Mutating an antibody against a bacterial phosphatase

The target, a phosphotyrosine protein phosphatase from Flavobacteriia: MMSYNYLFICSANKDRSKTAEDYFSTQYPNLNFESAGTNKVICDQLGTNYITLKKIENAYKIFVMENKHRDAIQKTFGYQHYNKIIVLNIKDVYQYGSKDLIDVLEKNVQIDY

The starting antibody Fv: VH: QVQLVQSGAEVKKPGSSVKVSCKASGGDSNIHFVSWVRQAPGQGLEWMGWINSLFGKTNYAQKFQGRVIITADESSNTAYMELNSLKSEDTAVYYCAKPDRYGPSFLVPSSPNGKIIWGQGTMVTVSS VL: DIVLTQTPLSLPVSLGDQASISCRSSQSLLDSNGNRRLHWYLQKPGQSPKLLIYKLSNRASGVPDRFSGSGSGTDFTLKISRVEAEDLGVYFCSQNVNSGSVTFGAGTKLELK

Computed backbone of the complex, before any changes:
Amino acid sequence: MMSYNYLFICSANKDRSKTAEDYFSTQYPNLNFESAGTNKVICDQLGTNYITLKKIENAYKIFVMENKHRDAIQKTFGYQHYNKIIVLNIKDVYQYGSKDLIDVLEKNVQIDY
Amino acid sequence: QVQLVQSGAEVKKPGSSVKVSCKASGGDSNIHFVSWVRQAPGQGLEWMGWINSLFGKTNYAQKFQGRVIITADESSNTAYMELNSLKSEDTAVYYCAKPDRYGPSFLVPSSPNGKIIWGQGTMVTVSS
Amino acid sequence: DIVLTQTPLSLPVSLGDQASISCRSSQSLLDSNGNRRLHWYLQKPGQSPKLLIYKLSNRASGVPDRFSGSGSGTDFTLKISRVEAEDLGVYFCSQNVNSGSVTFGAGTKLELK
């Protein structure tokens, strides 16, 4: 049976990607969602998740908030995952859990189940 | 640093209801994601349900569906668990638990260095 | 529902002994990310449960390295390399392979001979 694992990526794993993980985990409790950041220094400072090869390889789809996040994945892990990376174009202007952020996530994220 | 403080022990009659409170304080405390677990005397742990008040969702264990109501009041930073139609087998210590920062309350951390904070427990005795 | 069966229910030890506690799941605990969602808690008398091990083998913050978790298939083991007095209490395994629900084993009491 196909397992759907979704990975959300921003820089710090503080607001955008963490909100996405927590929101969609709540909406689809039988599916699996993870999130991570592309900036190791900030993730270490905040105690958030930094991207790993395991997370990238295991993901069915990788939703990145901006092009720079896709570029960071490709710089760190190569280009073999390009076809499962989807750029959402969600700017770094939202707080964790805000209604406006939830609205843009719902509009732009497609969950297959 | 983050603490969960629960309301005091209660003695209840069968058929009544109990509402246990769980107040978060300290650190970057919030009440967005809270799970409730109970333990009858000399017995194991039993998950009752969780609330995600940030996104307006609850999930209850099937055993408690229809009898339990989990709520949160963000203005007082307090979660509540109400158990209705009490029976003697509901005699237990009731715990609240939350992650220190993020994630649904699945009783495990979702980030490095994440912690699960537990309340001190509330003894509810149901006796005729 | 996923049933977790712990053995033994009581494990008498002497201080300094190695201890091994088993947990068997009625079904797979493997999530879509390849993590086994099996966790271990210790509850000392009069205290709230405390997380020891999460996702099979990861020690929670502040947990000594004498605790280790492992597993194969649906069979899982918690090992304590040298039991200390502070390790006495009841050990519970738990699972959350579907992120919406949690179940616990019945517990294993680690106690002095």

At the site, the heavy chain's CDR-H2 meets target D22, Y23 and T26 on a helix, along with Y96, G97 and I102. CDR-H3 reaches target K18, D22, Y96 and the stretch from L46 to N49. The light chain sits alongside, near target N5, P29, N32 and E34.

Nothing here is measured: the structures are predicted, and every statement about binding is inferred from them. Residues are numbered sequentially along each chain. Each design is compared with the parent sequence, the best one so far.

1. What do light R37->W and S99->N do to affinity? They are predicted to lower it. In the parent, light R37 grazes target N32, and light S99 shares a backbone hydrogen bond with target P29. The mutant cannot be placed reliably on the target, so the cause is unclear.

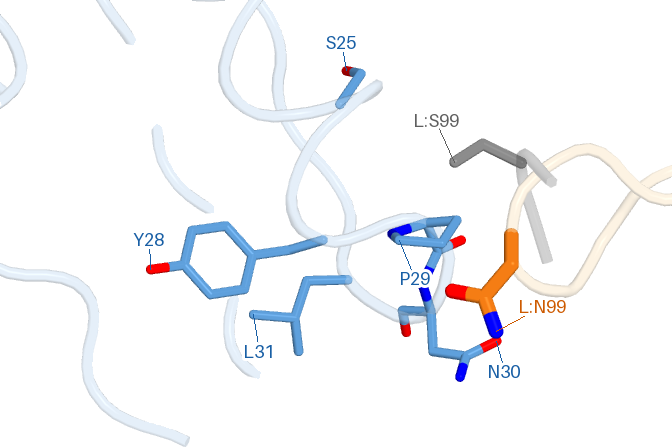
Light S99->N, overlaid on the parent's pose near target P29 and N30, with the old side chain gray, the new one orange and target residues blue. Each close-up shows one of several predicted models, with close polar atoms joined by dashes; some don't hold up in repeat predictions, and the text doesn't count them.

2. Does the antibody bind better with heavy F33->R and K57->R? No, it is predicted to bind far worse. Heavy F33 originally brushes target Y96, and heavy K57 rests against target T26. The arginine version has no trustworthy pose, and neither mutation can be singled out.

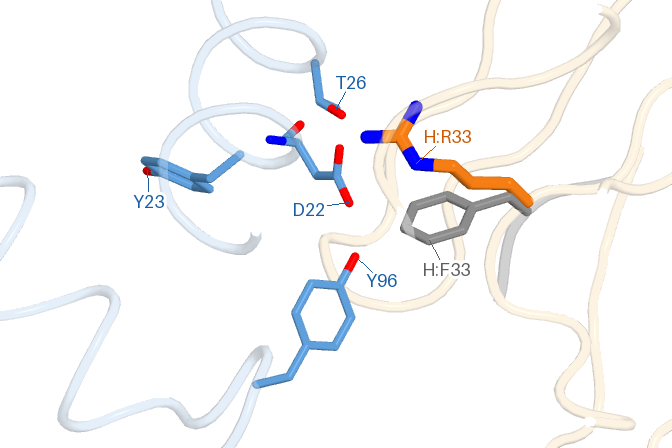
Heavy F33->R, overlaid on the parent's pose near target D22 and Y96.

3. What is the net effect of heavy S111->Y? A large predicted gain in binding. The serine hydrogen-bonds to target K18, whereas the tyrosine lies against both K18 and T48. Its broad ring probably covers their nonpolar parts well enough to outweigh losses nearby: heavy Y102 leaves target K18, and heavy G103 loses its backbone bond to target D22. This design becomes the parent.

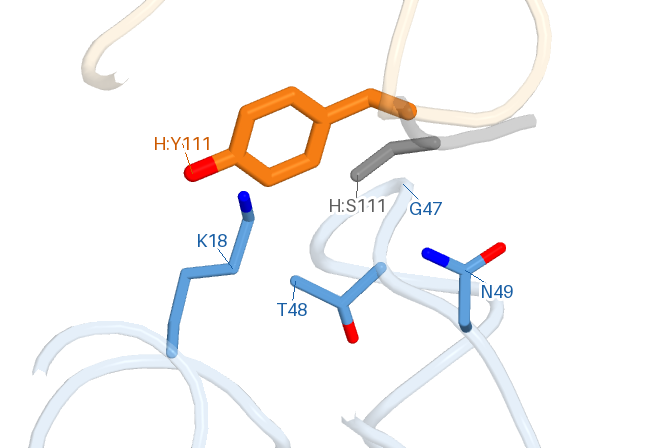
Heavy S111->Y beside target K18, T48 and N49.

4. True or false: heavy Y102->L with light G100->K changes binding very little? True, by prediction. Leucine keeps the tyrosine's contact with target Y96, and lysine leans on target P29 in place of glycine's backbone bond. Heavy Y111 and light S99 add hydrogen bonds to the backbones of target N13 and P29, with no net benefit. The parent stays.

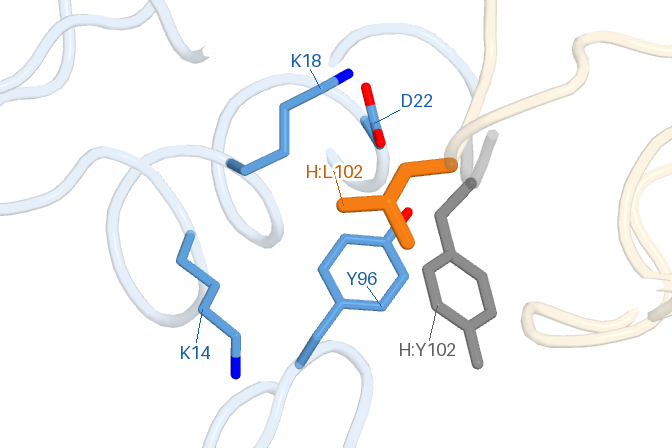
Heavy Y102->L among target K14, K18, D22 and Y96.

5. Would heavy F106->Y mature affinity? No, it is expected to erode it. The phenylalanine has no stable contact, and the tyrosine only skims target T26. Heavy Y111 and N113 gain contacts with target N13 and G47, but heavy W50 and N52 stop packing against T26, and light S32 against target N5. Those losses may be the larger effect.

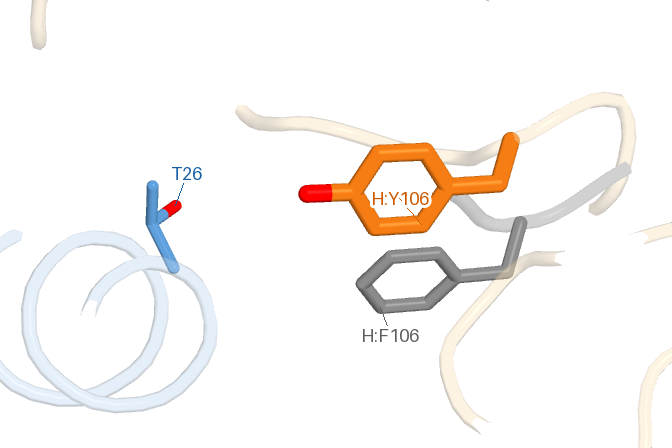
Heavy F106->Y near target T26.

6. What does heavy P104->A, together with F106->Y, do to affinity? It raises predicted affinity. Alanine keeps proline's packing on target D22 and adds a backbone hydrogen bond to it, plausibly through the amide hydrogen that proline lacks. Heavy Y106 again skims target T26, while heavy W50 and N52 again lose their packing there. Since F106->Y alone scores as a loss, the alanine appears to make the difference. Both mutations are carried forward.

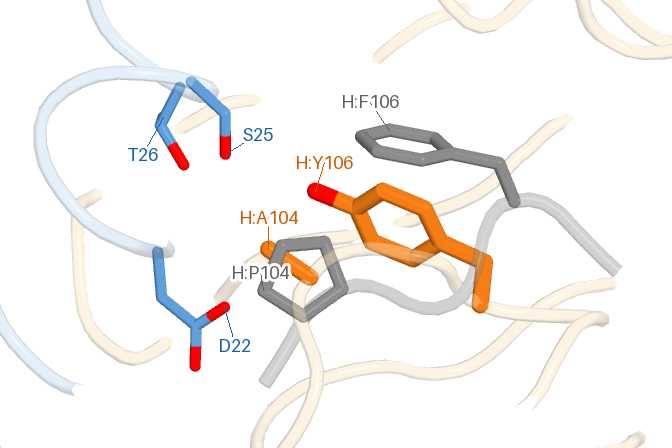
Heavy P104->A and F106->Y beside target D22, S25 and T26.

7. Is binding better with heavy R101->G and Y111->S? No, the prediction is far worse. Heavy R101 hydrogen-bonds to the backbone of target L46 and G47, and glycine holds nothing there. Heavy Y111, which by now bonds to the target N13 backbone as well as covering K18 and T48, gives way to a serine that only grazes G47 to N49. The pose shifts, probably because CDR-H3 loses both holds at once.

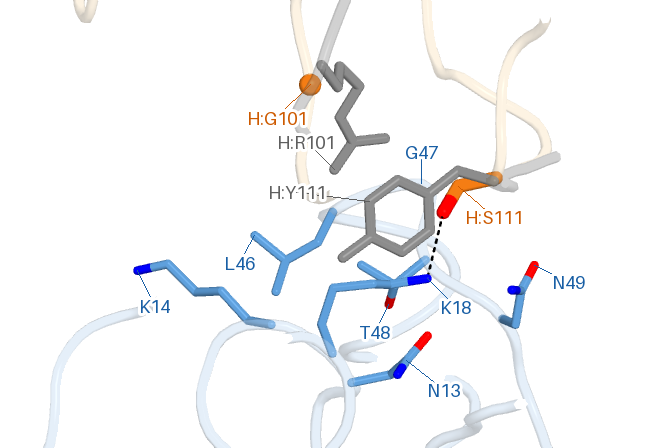
Heavy R101->G and Y111->S near target N13, K18 and L46 to N49.

8. What is the net effect of heavy G103->Y and S110->E? A large predicted loss. In the parent, heavy G103 sits lightly against target K18, D22 and Y96, while heavy S110 hydrogen-bonds to target K18 and N49. Larger side chains may not fit here, but the mutant has no reliable pose to confirm that.

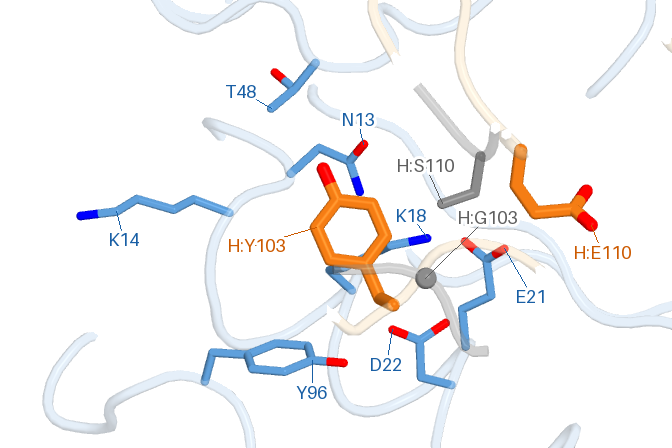
Heavy G103->Y and S110->E, overlaid on the parent's pose near target K18, D22 and Y96.

9. True or false: heavy G114->D with light R37->K makes little difference? False; predicted binding improves. Neither glycine nor aspartate at heavy 114 holds the target, and lysine gives up arginine's faint touch on target N32. Light S32 also loses a backbone bond to target N5. The contacts do not explain the gain. Both mutations join the parent sequence.

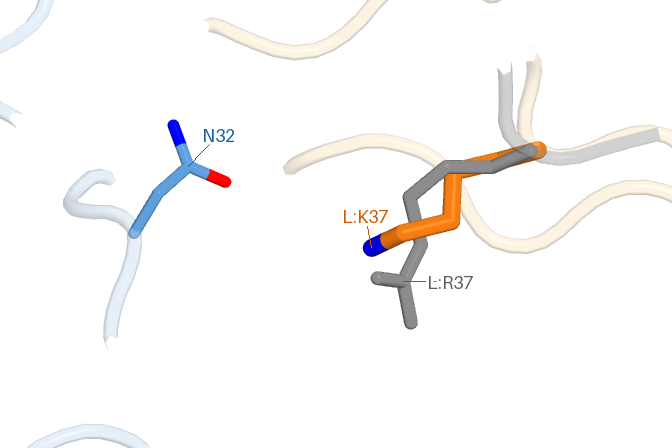
Light R37->K near target N32.

10. Is heavy F33->L an affinity-maturing mutation? No, modelled affinity falls. The phenylalanine only brushes target D22 and Y96, and leucine loses even that. Hydrogen bonds from heavy N52 to target T26 and from heavy A104 to target D22 also disappear, suggesting that the ring helps position the neighboring loops.

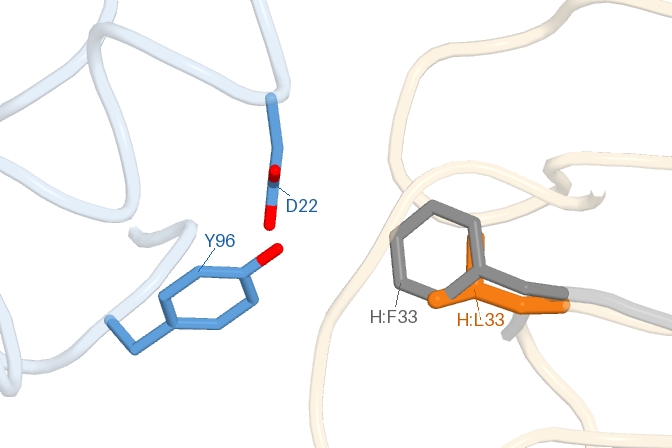
Heavy F33->L near target D22 and Y96.

11. What do heavy K57->Y and G103->L do to affinity? They lower it sharply in the prediction. Tyrosine keeps the contact with target T26 and adds a hydrogen bond to Q27. Leucine turns glycine's light touches into packing on target D22 and a backbone bond to Y96. But the pose moves: heavy A104 loses target D22, and heavy S110 its bond to target N49. The new contacts seem a poor trade.

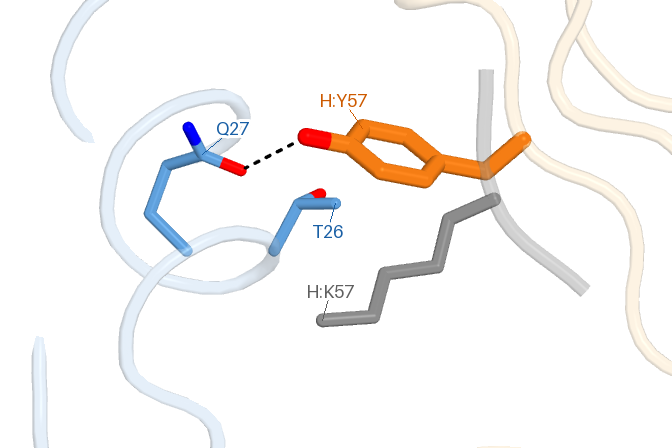
Heavy K57->Y beside target T26 and Q27.

12. Does the antibody bind better with heavy A104->V and light N33->A? No, it is predicted to bind about the same. Valine retains both the backbone bond and the packing at target D22. Light A33 drops asparagine's contacts with target N5 but keeps E34 and a backbone bond to N58, so the N5 contacts look dispensable in this pairing. The parent is unchanged.

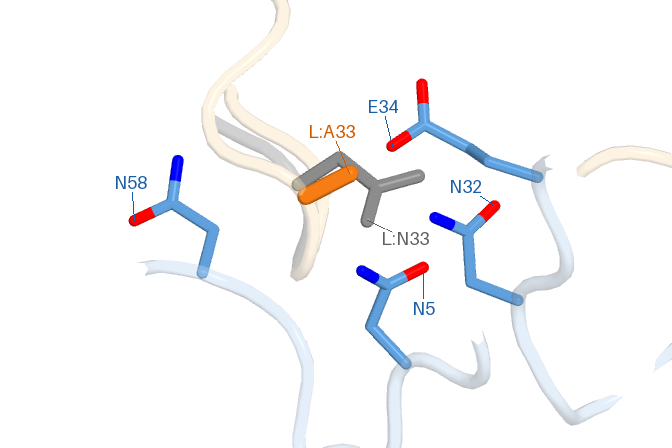
Light N33->A among target N5, N32, E34 and N58.

13. What is the net effect of heavy Y102->W and light N98->D? Essentially none is predicted. Tryptophan keeps tyrosine's hydrogen bond to the target K14 backbone and its contact with Y96, while packing against K14 instead of K18. Light D98 loses a marginal touch on target N30. Light S32 gains bonds to target N5, and heavy P112 leaves target T48. The exchanges appear to balance, and the parent stays.

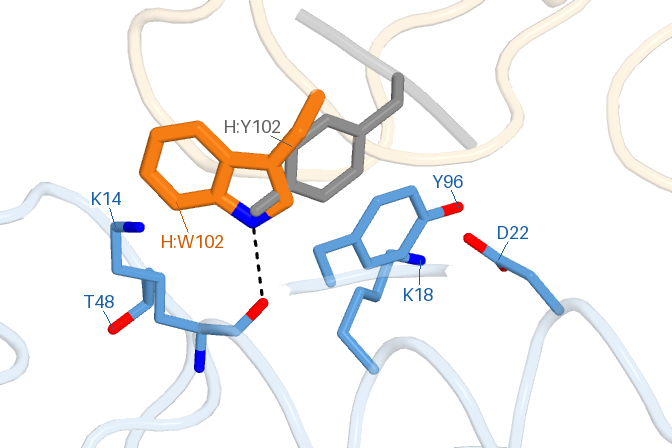
Heavy Y102->W among target K14, K18 and Y96.

14. True or false: heavy Y102->K with Y111->F barely alters binding? False; predicted binding deteriorates badly. Lysine keeps target Y96 but loses K14 and K18, whose positive charges may repel it. Phenylalanine packs against target N13, K18, T48 and N49, yet lacks the hydroxyl to bond to the N13 backbone. Either mutation could be responsible.

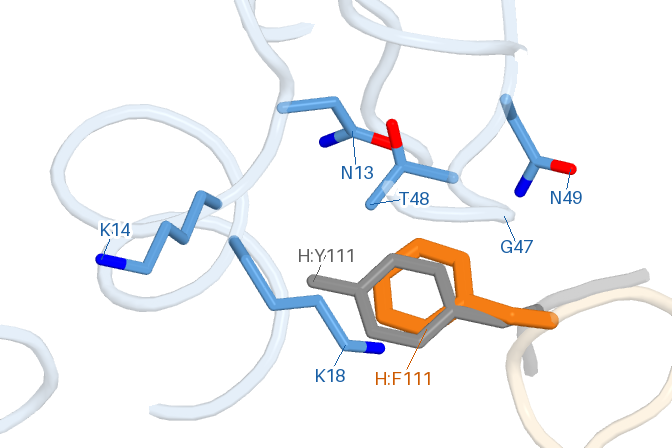
Heavy Y111->F beside target N13, K18, T48 and N49.

15. Would heavy R101->Q and light N35->E mature affinity? No, they are predicted to weaken it. The shorter glutamine loses arginine's bonds to the backbone of target L46 and G47. Light E35 trades a hydrogen bond to target E34 for a salt bridge with K54. As in design 7, losing the arginine is a plausible cause, though it never changes alone.

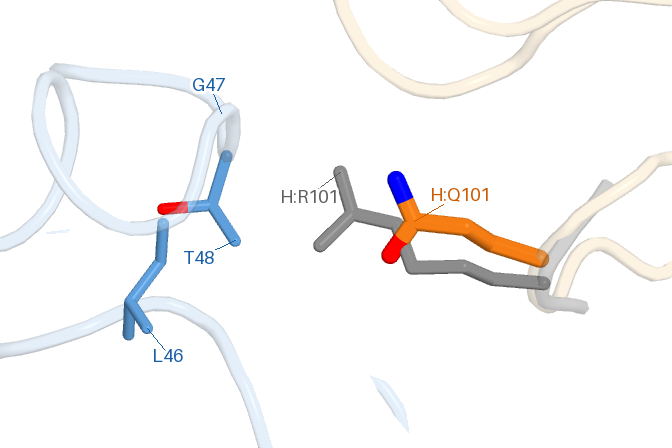
Heavy R101->Q near target L46, G47 and T48.

16. What do heavy A104->F and Y111->H do to affinity? Predicted affinity drops steeply. Phenylalanine preserves alanine's contacts with target D22. Histidine still covers target K18 and T48 and adds packing on N13 and N49, but its hydrogen bond to N13 is no longer to the backbone. That difference or the bulk at heavy 104 may matter; the contacts alone do not account for so large a drop.

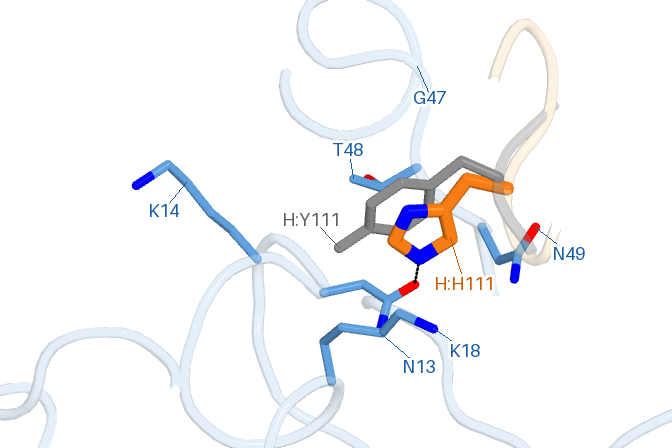
Heavy Y111->H beside target N13, K18, T48 and N49.

The best overall is design 9, which has a confidently modelled interface and is predicted to bind far better than the starting antibody. It carries heavy P104->A, F106->Y, S111->Y and G114->D, plus light R37->K.

Its sequence: VH: QVQLVQSGAEVKKPGSSVKVSCKASGGDSNIHFVSWVRQAPGQGLEWMGWINSLFGKTNYAQKFQGRVIITADESSNTAYMELNSLKSEDTAVYYCAKPDRYGASYLVPSYPNDKIIWGQGTMVTVSS VL: DIVLTQTPLSLPVSLGDQASISCRSSQSLLDSNGNRKLHWYLQKPGQSPKLLIYKLSNRASGVPDRFSGSGSGTDFTLKISRVEAEDLGVYFCSQNVNSGSVTFGAGTKLELK

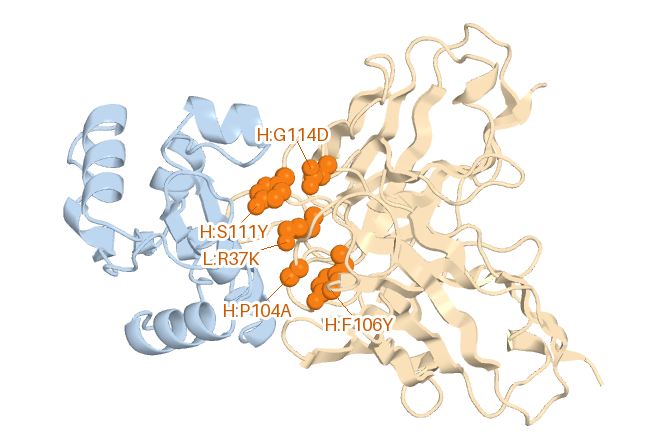
The final complex, with the target pale blue, the antibody pale orange and side chains that differ from the start as orange spheres.

So what does this target want? The predictions favor, above all, a tyrosine at heavy 111, its ring against target K18 and T48 and its hydroxyl within reach of the N13 backbone. They also favor arginine at heavy 101 for the backbone of target L46 and G47, phenylalanine at heavy 33, and alanine or valine at heavy 104, bonding through its backbone to target D22. Heavy 102 appears to accept tyrosine, tryptophan or leucine against target Y96.

Heavy N52, L54, F55 and K57 supply polar and hydrophobic contacts around target T26 and Y96, although the first three are never mutated. The light chain's contacts near target N5 and P29 look more negotiable.

The predictions argue against replacing heavy Y111 or R101, enlarging heavy G103 or S110, putting lysine at heavy 102, and taking F106->Y without P104->A. Most of these warnings come from paired mutations, so the blame for any one position remains uncertain.